# Side-chain swaps in a minibinder against a polyketide cyclase

The target was a polyketide cyclase from Mycobacteriaceae.

Target sequence: MAESTTAQDTLRGEILNAALYDWVPMVEVNQIVTLQELAATDAERFGLVTTVIRALLDDGLVGVGDLPGDGNQTPDWGLSVDAVIARIHDEYVVHHGEPIEWEFRIWIGLTAKGRVVAEQLAAQAKTEGA

Starting minibinder: SRRYEERLARLEAALEGMDVEERVERSRGDPERQRAAIYLLAVERARARGDEVPAPVVDKALRFLEREARQ

This is the structural model for those sequences.
């Protein structure tokens, strides 16, 4: 089982922090995993990414969808959590070798609740770093 | 269409003169700069593959470059 809660917590925090600045494309999620060495194999990478995104969706912190056309909308395919994860699996996992299918096709953005959580985490990091 | 091509050409010209992979490495410890560098690297790699990059992505990449030039 992929039981590394440290890797999950790291990726979760990095996604939330990145989303404070702008919508996050899947390529950015993928590169966070690479640069922070959160997974040793593709199977671990895929499991980690899908598990963390599912948890973020379940917690109501993010929306996942196409790049929004207007303003500060949250990306939202309008699908159930299970359907979102199935689509990510198809585009990101099954077609991982075809980056055009996922890199800039899958976007993550904060909900109102997600922004509060992300801001709290960012404030905590500043306090701990000072 | 033609505005997209002009913006893309401007971005590609700017990227041609930099080592984006080194920028990712040198930005460690600066999350804002590293996030920008990761984004630029992804765009560069997509273009090298011949993949289409959406216009809003090109615009965001140009904003990162403009922001860095002011620093």
């Amino acid at each position: 089982m992929a039981e590394s809660t440290t890797a999950q917590d790291t990726l979760r925090g990095e996604i939330l922090n990145a989303a404070l600045y702008d919508w996050v494309p899947m390529v950015e999620v993928n590169q966070i995993v690479t640069l922070q060495e959160l997974a040793a194999t593709d199977a671990e990478r895929f499991g980690l990414v899908t598990t963390v995104i599912r948890a973020l969706l379940d917690d109501g912190l993010v929306g996942v969808g196409d790049l929004p056309g207007d303003g500060n909308q949250t990306p939202d395919w309008g699908l159930s959590v299970d359907a979102v994860i199935a689509r990510i699996h198809d585009e990101y996992v099954v077609h991982h070798g075809e980056p055009i299918e996922w890199e800039f096709r899958i976007w993550i953005g904060l909900t109102a609740k997600g922004r509060v959580v992300a801001e709290q985490l960012a404030a905590q990091a500043k306090t701990e770093g000072a | 269409s033609r505005r997209y091509e002009e913006r893309l050409a401007r971005l590609e010209a700017a990227l041609e003169g930099m080592d984006v992979e080194e920028r990712v490495e040198r930005s460690r410890g600066d999350p804002e700069r590293q996030r920008a560098a990761i984004y630029l690297l992804a765009v560069e790699r997509a273009r090298a593959r011949g993949d289409e990059v959406p216009a809003p992505v090109v615009d965001k990449a140009l904003r990162f470059l403009e922001r860095e030039a002011r620093q």

Nothing here was measured: every structure and every outcome is a computed prediction.

## 1. V43Y

V43Y was predicted to be deleterious relative to the starting design. Val43, in binder helix 3, only grazed the target's Phe104, and tyrosine did no more. The larger ring brought no useful aromatic packing, and the starting design remained the running best.

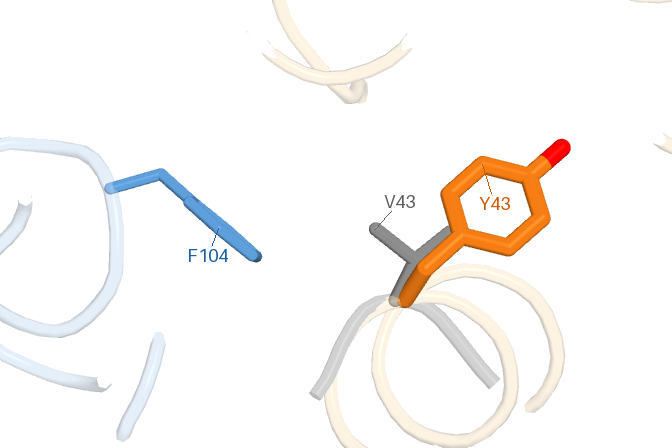
V43Y beside target Phe104, with the old side chain in gray, the new one in orange and the target in blue. These views use one predicted model apiece and draw its polar contacts as dashes; some don't hold up in repeat predictions, and the text doesn't count them.

## 2. V43W

Tryptophan at the same site, V43W, was also predicted to be deleterious. It gave up even valine's light touch on target Phe104 and found no stable partner. Taken together, the two mutants suggested that position 43 was poorly placed to bring a large ring against the target.

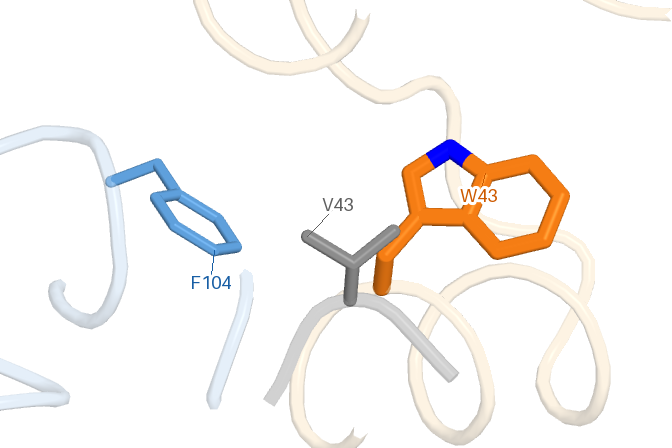
V43W shown with target Phe104.

## 3. R49D

The prediction for R49D was strongly deleterious. Arg49, in binder helix 3, had rested against target Pro99 and formed a salt bridge with target Glu103. Aspartate held no lasting contact, probably because it was short and carried the same charge as the glutamate.

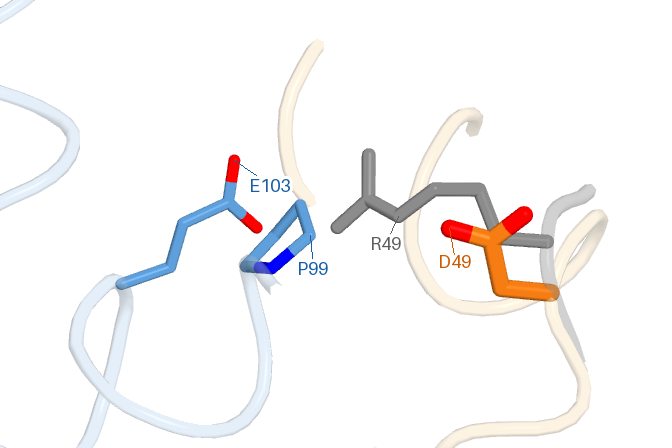
R49D with target Pro99 and Glu103.

## 4. R49K

R49K kept the positive charge and was predicted to be strongly deleterious. The mutant could not be placed reliably on the target, so lysine's contacts were unknown. Charge alone was apparently insufficient: arginine's reach and flat guanidinium group may have been needed to engage target Pro99 and Glu103 together.

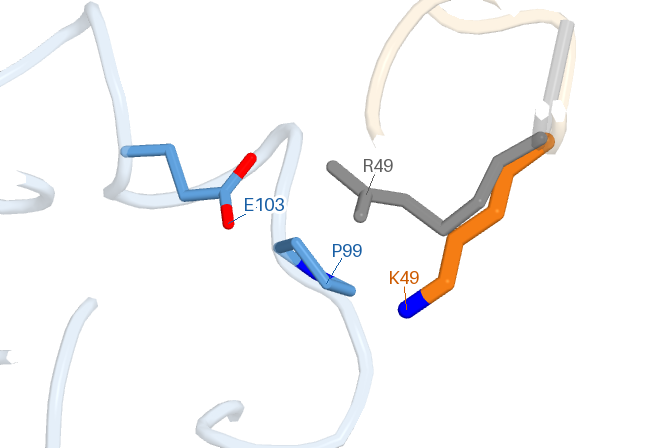
R49K with target Pro99 and Glu103.

## 5. A42S

The A42S swap was predicted to be strongly deleterious. The methyl group of Ala42, in binder helix 3, had nestled against target Val27 and Phe104. Serine only skimmed them, and the binder shifted on the target. A hydroxyl probably suited this nonpolar patch poorly, since burying one without a hydrogen-bond partner is costly.

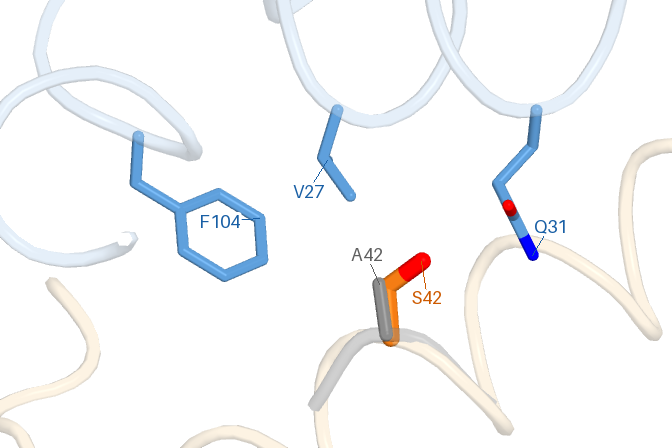
A42S among target Val27, Gln31 and Phe104.

## 6. A42Y

For A42Y, the predicted effect was again strongly deleterious. No trustworthy pose emerged from which to read contacts. A plausible inference was that tyrosine could not fit where alanine had met target Val27 and Phe104, making the site sensitive to bulk as well as polarity.

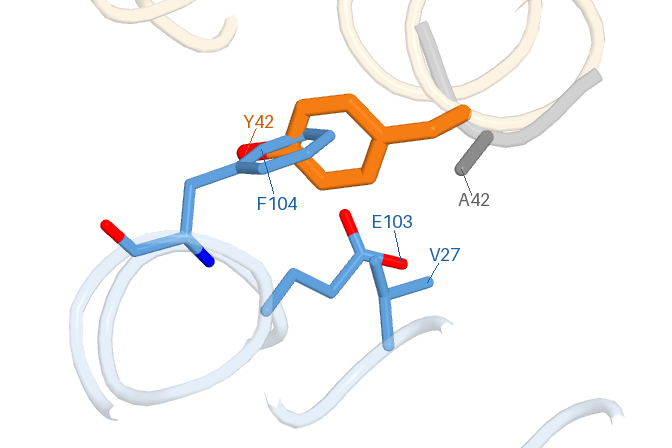
A42Y laid onto the earlier design's pose, with target Val27, Glu103 and Phe104.

## 7. R45K

R45K was predicted to be neutral. Arg45, in binder helix 3, had only brushed target Gln31, and lysine made no persistent contact. Unlike the same swap at position 49, this one seemed to have little to lose. The starting design was still the running best.

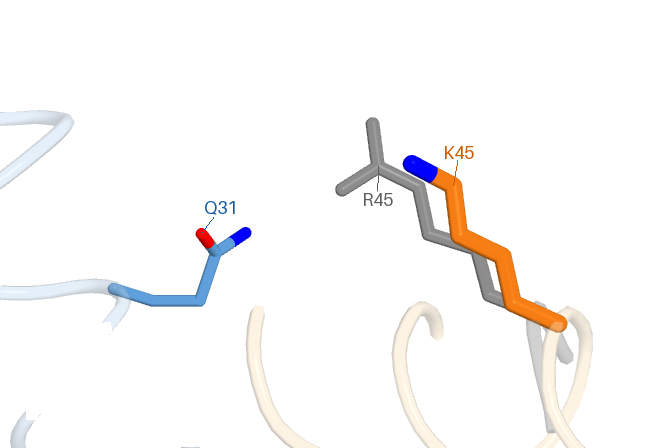
R45K shown with target Gln31.

## 8. I38G

I38G was predicted to be beneficial and became the running best. Ile38, in binder helix 3, had lain against target Glu28, Gln31 and Leu35. With the side chain gone, the pose shifted and Gly38 made a backbone hydrogen bond to target Gln31.

Elsewhere, binder Arg28 gained a salt bridge to target Glu37, binder Gln34 hydrogen-bonded to the backbone of target Leu35, and binder Tyr39 met target Glu28. In exchange, binder Ala42 left target Val27, and binder Lys60 lost its salt bridge to target Asp22. Glycine usually destabilizes a helix, but here it may have allowed a closer approach that outweighed the cost.

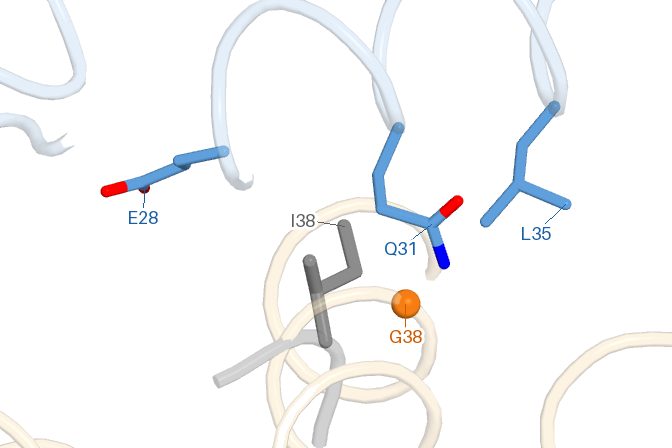
I38G with target Glu28, Gln31 and Leu35.

## 9. Y39L and P56A

Together, Y39L and P56A were predicted to be beneficial, and both joined I38G in the running best. In binder helix 3, Tyr39 had leaned on target Pro25 and Glu28, whereas leucine only grazed target Val27 and Glu28. In binder helix 4, Ala56 kept proline's contact with target Leu67.

Binder Lys60 regained its salt bridge to target Asp22, and binder Asp51 no longer sat near the like charge of target Glu103. Binder Arg35 lost its bridge to target Glu28, and binder Ala42 its contact with target Gln31. Less bulk at 39 or a freer backbone at 56 might have helped the binder settle, but neither swap was tested alone.

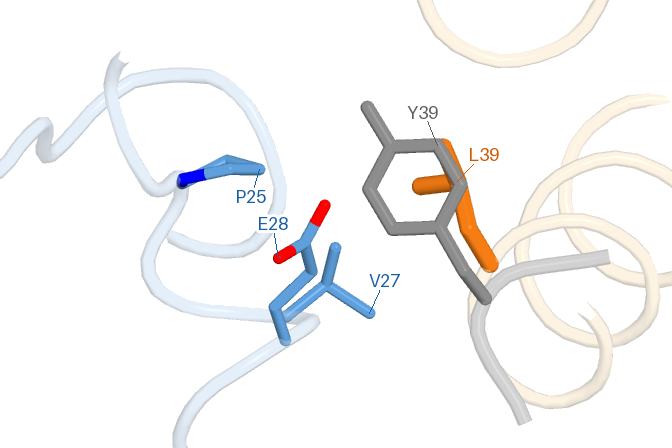
Y39L with target Pro25, Val27 and Glu28.

## 10. G38L and A56I

Combining G38L with A56I was predicted to be strongly deleterious. Binder Leu38 traded glycine's backbone hydrogen bond for packing against target Gln31 and Leu35, while binder Ile56 still met target Leu67. Binder Gln34 lost its hydrogen bond to target Leu35, and binder Arg35 and Ala46 came away from target Ile32 and Phe104, respectively. This fitted the idea that bulk at 38 held helix 3 off the target, although Ile56 could have shared the blame.

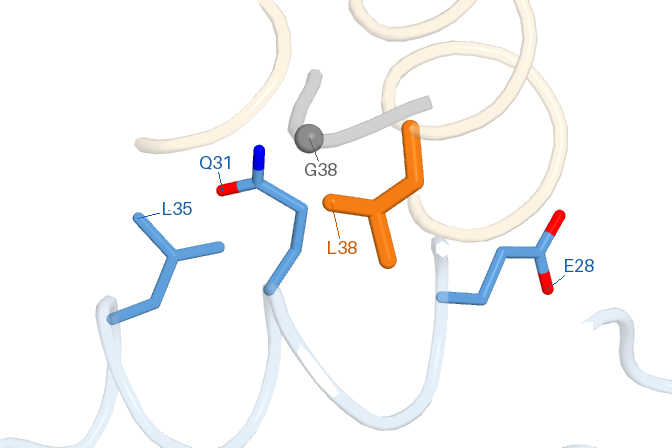
G38L with target Glu28, Gln31 and Leu35.

## 11. A46G and A56P

The mutant carrying A46G and A56P was predicted to be strongly deleterious. Ala46, in binder helix 3, had sat against target Phe104, and glycine kept no stable contact. The restored binder Pro56 touched target Leu67 as alanine had, and binder Arg35 gained a hydrogen bond to target Asn17. Glycine at 46 may have cost both nonpolar packing and helix stability, but its effect could not be separated from the proline's.

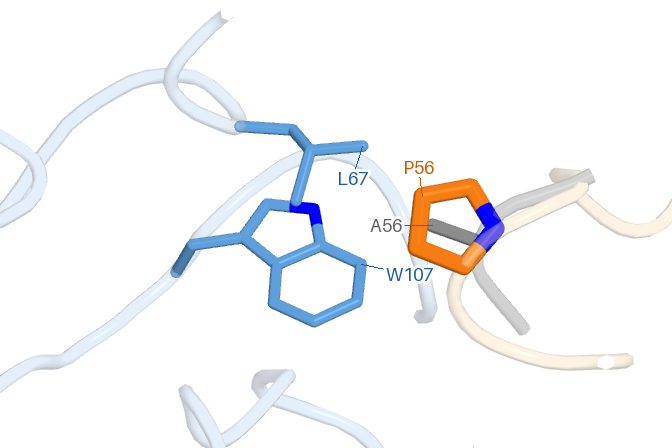
A56P with target Leu67 and Trp107.

## 12. E52W and F64Y

E52W with F64Y gave a neutral prediction, and neither was kept. At binder loop position 52, tryptophan made only glancing contact with target Ile100 and Phe104, as glutamate had. In binder helix 4, Tyr64 turned phenylalanine's faint contact with target Glu28 into a hydrogen bond. That bond may have done little more than replace bonds to water.

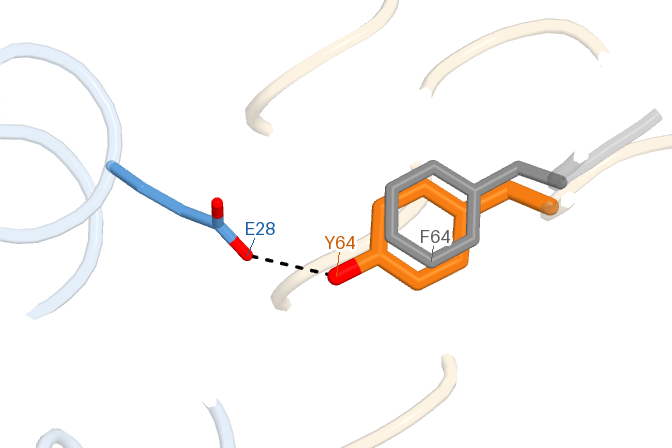
F64Y shown with target Glu28.

## 13. A9E and R35A

A9E and R35A were jointly predicted to be strongly deleterious. Position 9, in binder helix 1, had no lasting target contact with either residue. Arg35, in binder helix 3, had formed a salt bridge with target Glu14 and lain along target Ala18 and Ile32, whereas alanine merely brushed target Glu28. Losing arginine's charge and reach was the likelier cause, though an effect of Glu9 on the binder's fold was not excluded.

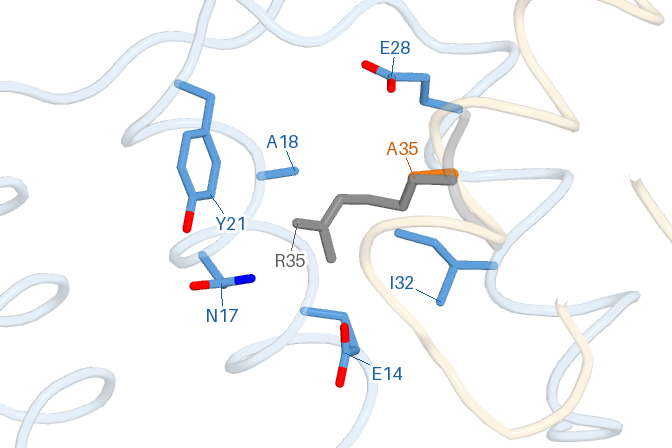
R35A with target Glu14, Asn17, Ala18, Tyr21, Glu28 and Ile32.

## 14. A42R and D51P

The pair A42R and D51P was predicted to be strongly deleterious. In the running best, binder Ala42 touched target Val27, and Asp51, in the binder's loop, touched target Ile100. The mutant had no dependable pose, so contacts could not explain the result. Arginine may have crowded position 42, as suspected for tyrosine, or proline may have distorted the loop.

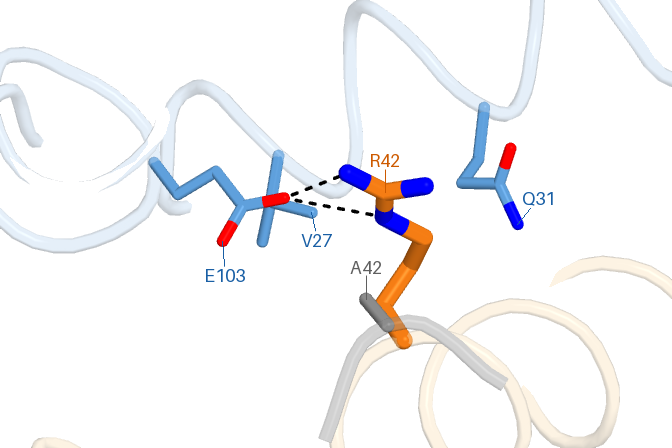
A42R with target Val27, Gln31 and Glu103.

## 15. K60F

A strongly deleterious effect was predicted for K60F. Lys60, in binder helix 4, had formed salt bridges with target Asp22 and Glu28, hydrogen-bonded to the backbone of target Trp23 and rested on target Pro25. Phenylalanine lay against target Asp22, Trp23 and Trp107 but could replace none of the polar bonds.

Binder Arg35 also moved, leaving target Glu14 and Ile32 for target Glu28 and the backbones of Ala18 and Trp23. Binder Gln34 lost its hydrogen bond to target Leu35. Aromatic packing seemed a poor substitute for a positive charge in this acidic spot.

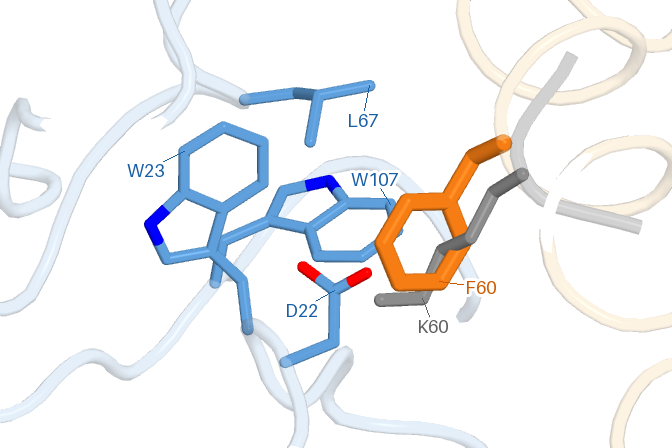
K60F with target Asp22, Trp23, Leu67 and Trp107, the old binder laid onto the new pose.

## 16. R33K and L39Y

R33K plus L39Y was predicted to be deleterious. Neither residue at position 33, in binder helix 3, engaged the target steadily. Binder Tyr39 replaced leucine's light contacts with packing against target Pro25 and Glu28, and binder Arg35 again bridged to that glutamate. However, binder Lys60 lost its bridge to target Asp22, and binder Asp51 came back near target Glu103. This largely reversed the changes of mutant 9, hinting that leucine at 39 helped through the surrounding charges, though R33K prevented a clean test.

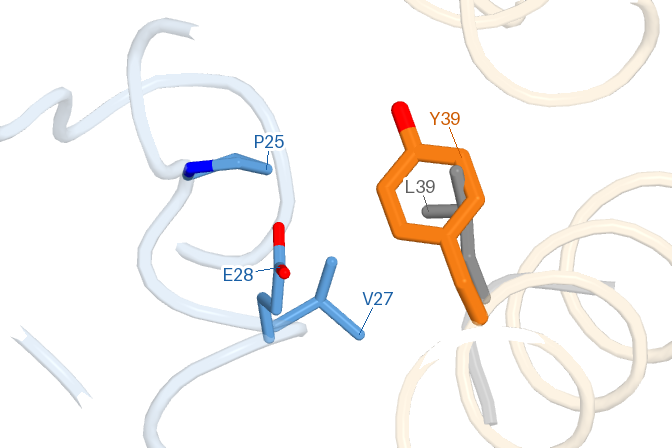
L39Y with target Pro25, Val27 and Glu28.

## 17. K60V

K60V was predicted to be strongly deleterious. Valine scarcely reached target Asp22 and kept none of lysine's salt bridges or its bond to the backbone of target Trp23. Binder Arg35 once more abandoned target Glu14 and Ile32 for target Glu28. With both a large and a small nonpolar residue faring badly, the missing charged group was the likely common cause. By occupying target Glu28, Lys60 may also have freed Arg35 to reach elsewhere.

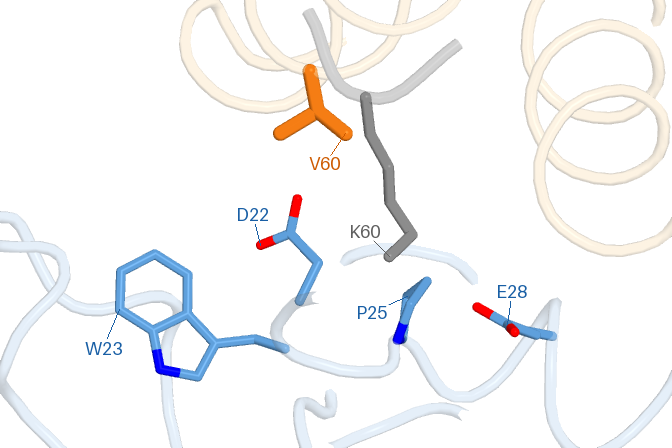
K60V with target Asp22, Trp23, Pro25 and Glu28.

## 18. Q34L

The Q34L swap was predicted to be beneficial and entered the running best. Gln34, in binder helix 3, had touched target Leu35 and hydrogen-bonded to its backbone. Leucine kept the packing, while binder Arg28 took over the backbone bond. Binder Arg35 also gained packing and a hydrogen bond with target Asn17. Leucine probably made a better nonpolar partner for the target's leucine, at little cost because another residue supplied the polar contact.

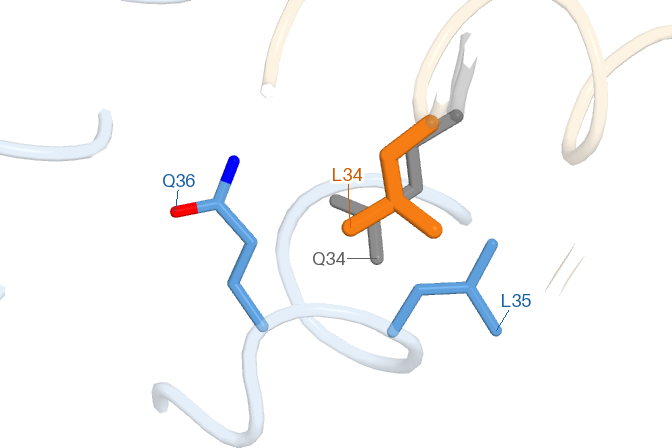
Q34L with target Leu35 and Gln36.

## The overall best design

Mutant 18, carrying Q34L, I38G, Y39L and P56A, was the overall best. It was predicted to be far better than the starting design, and its interface was modelled with confidence.

Final minibinder: SRRYEERLARLEAALEGMDVEERVERSRGDPERLRAAGLLLAVERARARGDEVPAAVVDKALRFLEREARQ

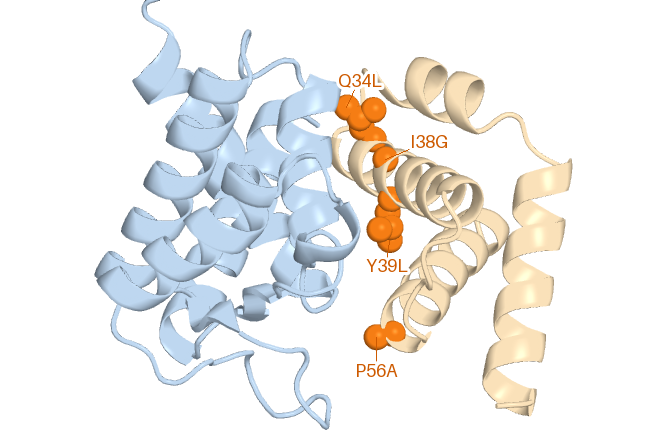
The whole final complex, with the target in pale blue, the binder in pale orange and the side chains that differ from the start as orange spheres.

## What this target wants from a binder

The predictions favored long, positively charged side chains facing the target's acidic residues. In the final model, binder Arg35 paired with target Glu14, binder Arg49 with target Glu103, and binder Lys60 with target Glu28. Each also lay against nonpolar surface, and at 49 even lysine was no substitute. Binder Arg63, never varied, paired with target Asp22.

Along helix 3, the predictions favored small residues: glycine at 38 and alanine at 42 against target Gln31, and alanine at 46 against target Phe104. Leucine suited binder position 34, where it joined binder Val24 on target Leu35. Binder Val53, Pro54 and Val57, all untested, added nonpolar cover over target Phe104. Binder Leu39 and Ala56 were favored as a pair.

The changes the predictions argued against were large aromatics at binder position 43, polarity or bulk at 42, replacement of Arg49, and nonpolar residues at 60. Paired swaps also cautioned against restoring bulk at 38, shortening Arg35 or putting glycine at 46. Overall, the predictions favored a closely seated helix with its charged anchors intact over extra contact from larger side chains.